Designing a nanobody against a bacterial LytT family response regulator

The nanobody covers a surface made mostly of beta strands on its target, a bacterial two-component response regulator of the LytT family. Target residues Y36, L38 and L48 offer hydrophobic packing, while E31, S33 and N46 offer polar partners. Every structure and outcome here is computed, and none has been measured.

Target sequence: MSLLIPRPKIQLTVDLKRKIFIGIDRIIMLEASGNYTLIHLKDGTNSLFAKCINAFEDELNAQGFLRVHKSYIINPKYVVKYISKDNTIIMDNNLYAPISRRKMSMIKSSSIRKIVGKYTK

Starting nanobody: QVQLVESGGGLVQAGGSLRLSCAASGSIFKPIYMGWYRQAPGKQREVVATSLDADRIHYADSVKGRFTISRDNDKNTVDLQMNNLKPEDTADYYCRAFVLVSPDIILEYWGQGTQVTVSS

Numbering runs sequentially along each chain, not by an antibody scheme. Residues belong to the nanobody unless marked as the target's. Each round mutates the incumbent, the best design so far.

1. What happens with Y33H in CDR1 and L52V in CDR2? Result: The variant is predicted to bind far worse. In the incumbent, Y33 rests against target L38 and hydrogen-bonds to target N46, while L52 covers target E31, S33 and L38. Smaller side chains may leave that patch underfilled, but the variant has no reliable pose to check.

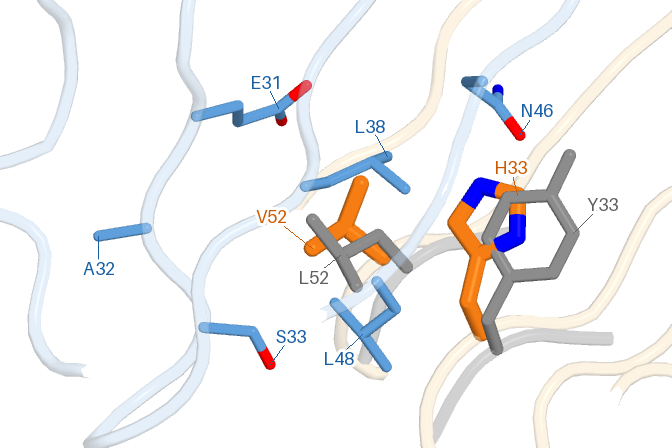
L52V and Y33H, with old side chains in gray, new ones in orange and target residues, including E31, L38 and N46, in blue. Here and below, any dashes link polar atoms that lie close in one sampled model; the text counts only contacts that most of the models share.

2. How does I32N fare with the CDR3 mutations R96N, L100F and P103I? Result: The modelled interface deteriorates sharply. I32 and L100 originally meet target L48 and Y36 respectively, R96 hydrogen-bonds to target N46, and the P103 backbone bonds to target Y36. The variant cannot be placed confidently, so which contacts fail is unknown.

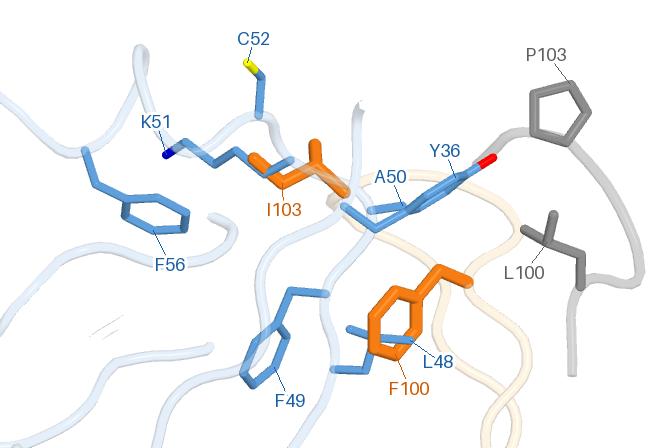
P103I and L100F, overlaid on the earlier pose, near target Y36, L48 and A50.

3. What do R56K in CDR2 and V99I in CDR3 do? Result: The modelled interaction gets stronger, and both mutations are kept. R56 forms a salt bridge with target E31 and a hydrogen bond to the target A32 backbone; K56 instead lies against target E31 and Y72. Position 99 makes no lasting contact either way. Elsewhere, I32 reaches target Y36, and D61 loses its bond to target N94. Added packing may outweigh the lost polar contacts, though neither mutation can be credited alone.

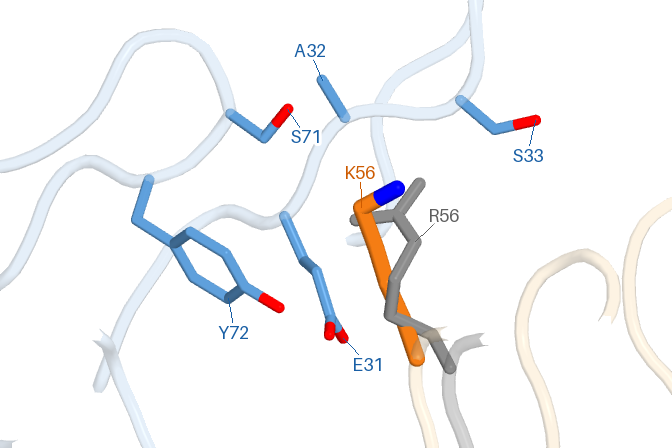
R56K beside target E31, A32 and Y72.

4. Where do D53N and F98M lead? Result: This pair comes out behind in the prediction. N53 retains the hydrogen bond to target S33 and adds packing there. M98 touches target N46 and L48, where the phenyl ring covered target S47 and L48. New polar contacts appear, but H58 loses its packing with target L95 and Y96, as does Y33 with target N46. Replacing a flat ring with a flexible chain may loosen the fit.

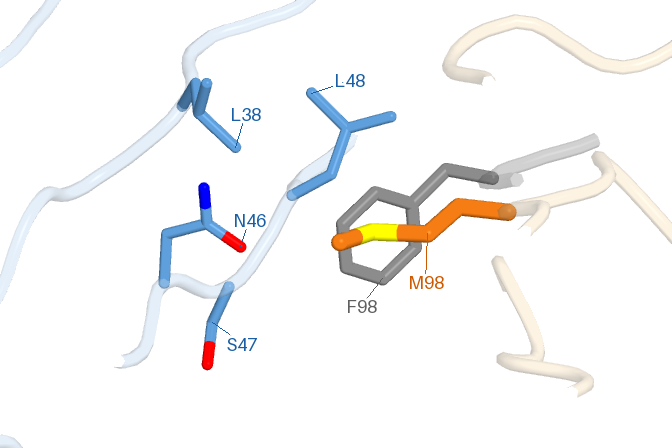
F98M next to target N46, S47 and L48.

5. What about R96L with D104S? Result: The design is far inferior by the score. R96 hydrogen-bonds to both backbone and side chain of target N46, which a leucine side chain cannot do, whereas D104 only grazes target R18 and A50. Losing arginine is the likelier cause, although no dependable pose confirms it.

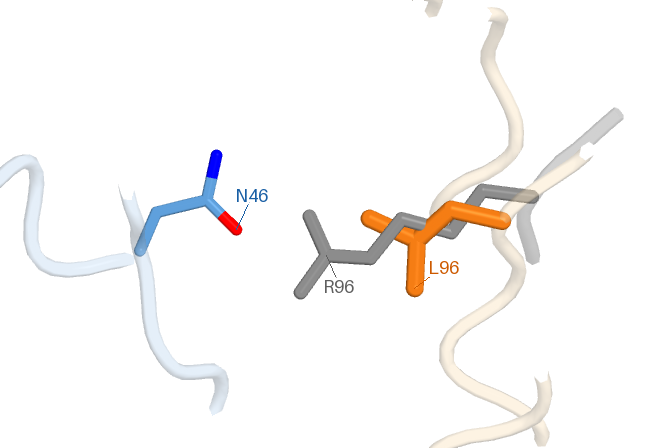
R96L with target N46.

6. How do Y33L, L52G, F98S and I106M affect the design? Result: Predicted binding is much worse. Y33 and L52 normally share target L38, F98 covers target S47 and L48, and I106 nestles among target Y36, L48, F49 and A50. The variant's placement is uncertain, but three of these mutations remove bulk, plausibly stripping away hydrophobic contact.

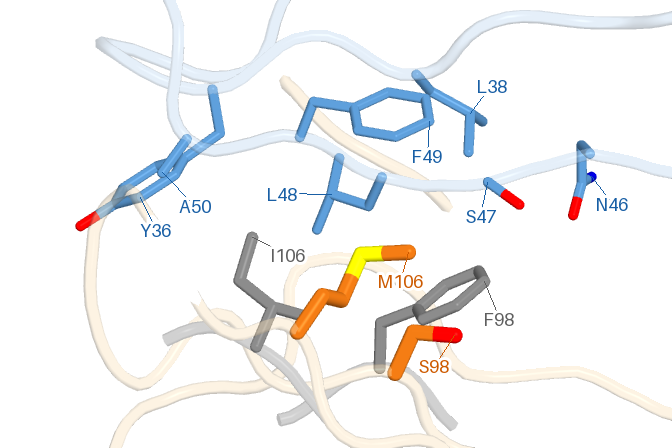
I106M and F98S, superimposed on the earlier pose, near target Y36, S47 and L48.

7. What follows from I32L, Y33F, R96H and F98W? Result: The modelled interaction gets weaker. L32 and F33 preserve their predecessors' packing, but F33 lacks the hydroxyl that bonds to target N46, and H96 scarcely reaches that residue. W98 and Y37 bond to it instead, perhaps an incomplete substitute for arginine. K56 also leaves target Y72, and P103 loses its backbone bond to target Y36.

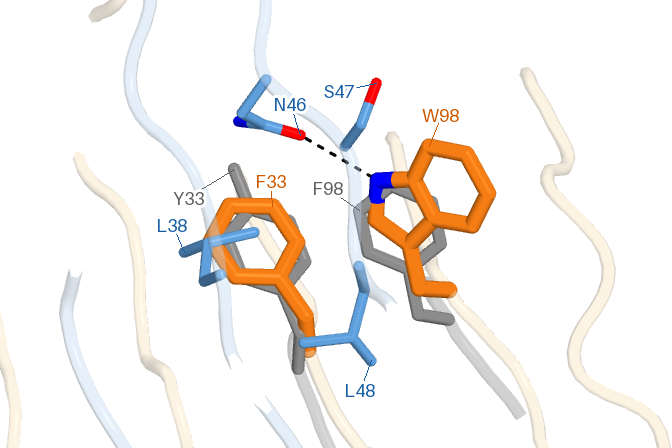
F98W and Y33F near target L38, N46 and L48.

8. What is the effect of L100Q and I106T? Result: The variant falls far behind in the prediction. Q100 trades packing against target Y36 for a hydrogen bond. T106 still touches that ring but gives up target L48, F49 and A50, and the P103 backbone bond disappears. This patch seems to prefer nonpolar side chains, which cost less to remove from water.

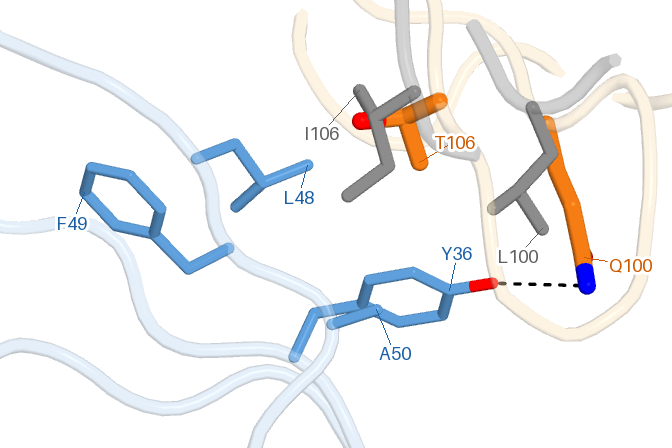
I106T and L100Q beside target Y36, L48, F49 and A50.

9. How do D53N, H58R, I105V and I106V compare with the incumbent? Result: The design is predicted to bind better, and all four mutations carry forward. R58 turns histidine's hydrogen bond with target E31 into a salt bridge while holding target L95 and Y96. N53 adds packing at target S33, V105 stays peripheral, and V106 loses only target F49. Y33 loses packing with target N46, and some contacts with target N94 go. Meanwhile D55 bonds to target S33, K56 bonds to the target A32 backbone, and D104 pairs with target R18. Those three gains also accompany D53N in round 4, so they do not guarantee improvement. R58 is a plausible contributor, but is not tested alone.

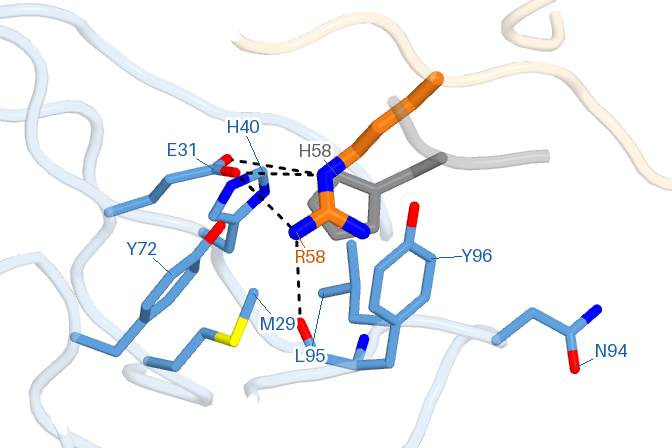
H58R among target E31, L95 and Y96.

10. What comes of L52I, F98W, P103T and V106P? Result: The modelled interface deteriorates greatly. P103 merely brushes target A50, but L52 sits against target E31, S33 and L38, and F98 and V106 both meet target L48. Reshaping three packing residues may spoil the fit; without a trustworthy pose, that remains a guess.

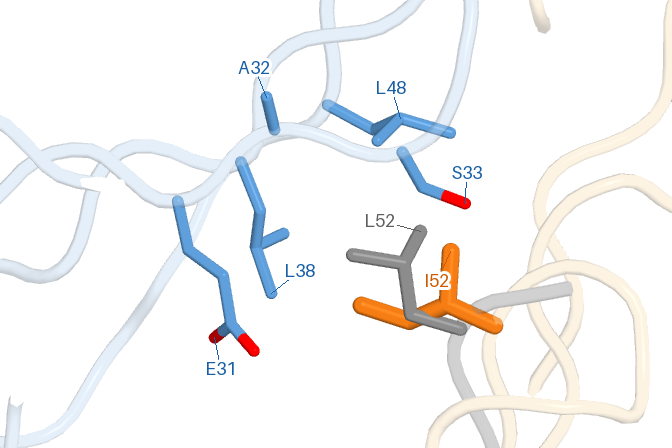
L52I near target E31, S33 and L38.

11. How does the design respond to D55Q, K56H, R58K and D104E? Result: By the score, it is greatly inferior. K58 and E104 maintain the salt bridges to target E31 and R18. However, Q55 lets go of target S33, H56 exchanges the target A32 backbone bond for one to target E31, and L52 slips off target E31 and L38. Keeping charge pairs appears insufficient when the surrounding CDR2 contacts shift.

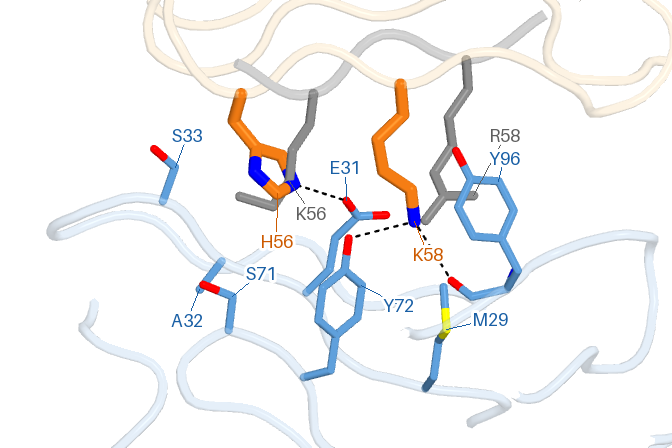
R58K and K56H with target E31, S33, Y72 and Y96.

12. What if Y33H is paired with R58P? Result: The modelled interaction becomes much weaker. Y33 contacts target L38, and R58 links target E31, L95 and Y96. No convincing pose emerges, but proline cannot supply the salt bridge and may distort the backbone. Y33H, also present in round 1, could share responsibility.

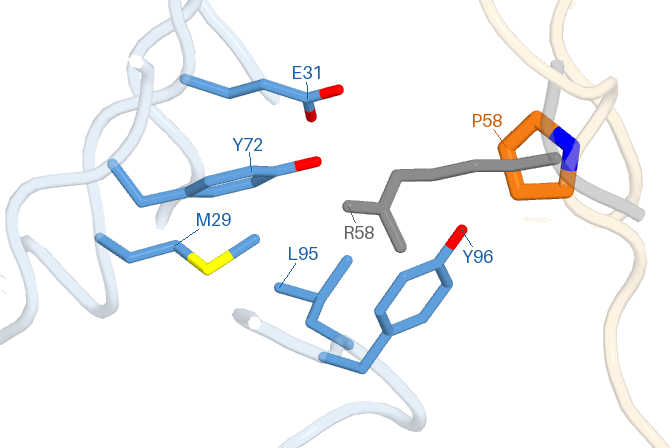
R58P beside target E31, L95 and Y96.

13. How does R96L perform alongside F98Y? Result: It comes out far behind in the prediction. L96 forfeits both hydrogen bonds to target N46. Y98 supplies such bonds while retaining the ring's packing, and Y37 adds another, but L100 parts from target Y36. As in round 7, other partners for target N46 seem unable to replace arginine.

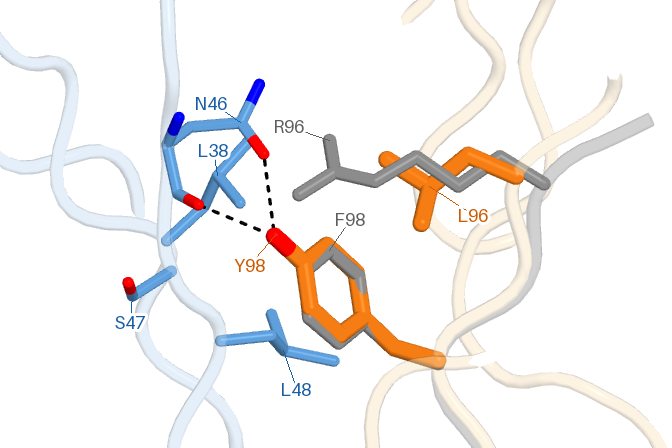
F98Y and R96L near target N46, S47 and L48.

14. What do N53H and K56T change? Result: The nanobody is predicted to bind worse. H53 engages target S33 much as asparagine does. The shorter T56 hardly reaches target E31 and Y72 and drops the target A32 backbone bond, while D55 loses target S33. Reduced reach at position 56 is a reasonable explanation.

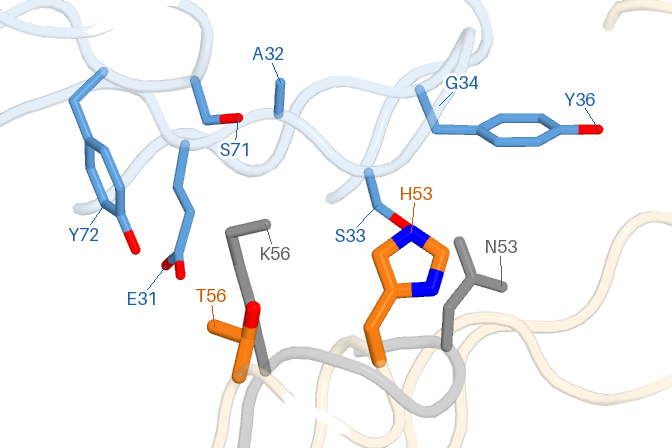
K56T and N53H next to target E31, A32, S33 and Y72.

15. Where do N53D, K56R, R58N and I99V leave the design? Result: Its modelled interface is much poorer. Three mutations restore starting residues, and R56 regains its salt bridge to target E31. N58, however, holds none of arginine's contacts, and L52, D55 and D104 lose target L38, S33 and R18 respectively. Losing R58 probably matters, though its effect cannot be separated from the reversions.

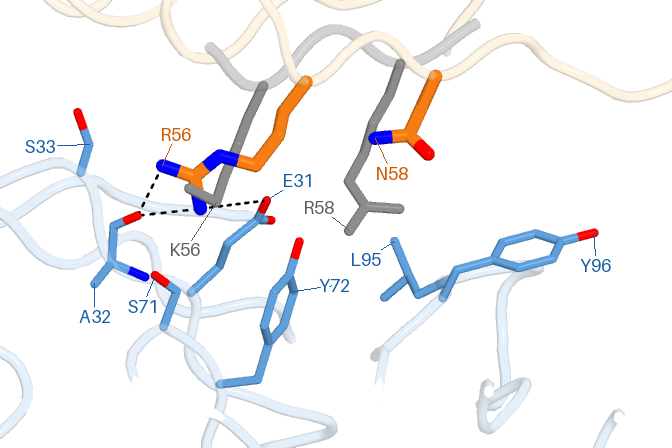
K56R and R58N among target E31, Y72, L95 and Y96.

The best design overall comes from round 9 and carries D53N, R56K, H58R, V99I, I105V and I106V. It is predicted to bind far better than the starting nanobody, with a confidently modelled interface.

Final nanobody: QVQLVESGGGLVQAGGSLRLSCAASGSIFKPIYMGWYRQAPGKQREVVATSLNADKIRYADSVKGRFTISRDNDKNTVDLQMNNLKPEDTADYYCRAFILVSPDVVLEYWGQGTQVTVSS

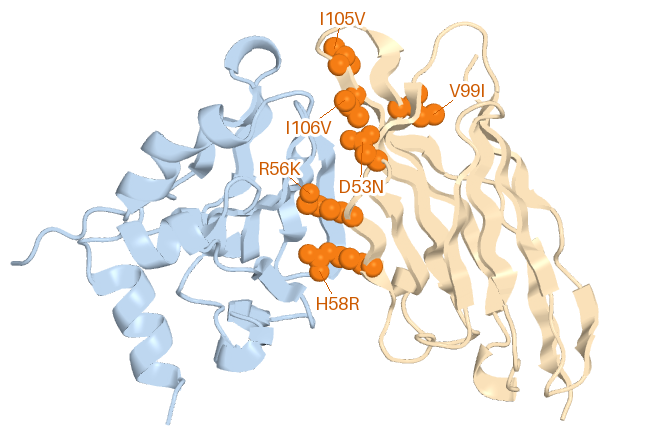
The final complex, with the target in pale blue, the nanobody in pale orange and side chains that differ from the start as orange spheres.

What does this target want from a binder? Mutations always come in groups here, so preferences at single positions are inferences. The predictions favor hydrophobic cover over target Y36, L38 and L48, supplied by aromatic Y33 and F98 and aliphatic I32, L52, L100 and valine or isoleucine at 106.

Around that patch, they favor long, basic side chains: R58 pairing with target E31, K56 reaching target A32 and Y72, and R96 hydrogen-bonding to target N46. Short polar N53 and D55 suit target S33, and acidic D104 suits target R18.

The predictions argue against shortening residues 56, 58 or 96, making the packing residues polar or much smaller, and replacing F98, even with another aromatic. Extra hydrogen bonds do not reliably make up for lost packing in these models.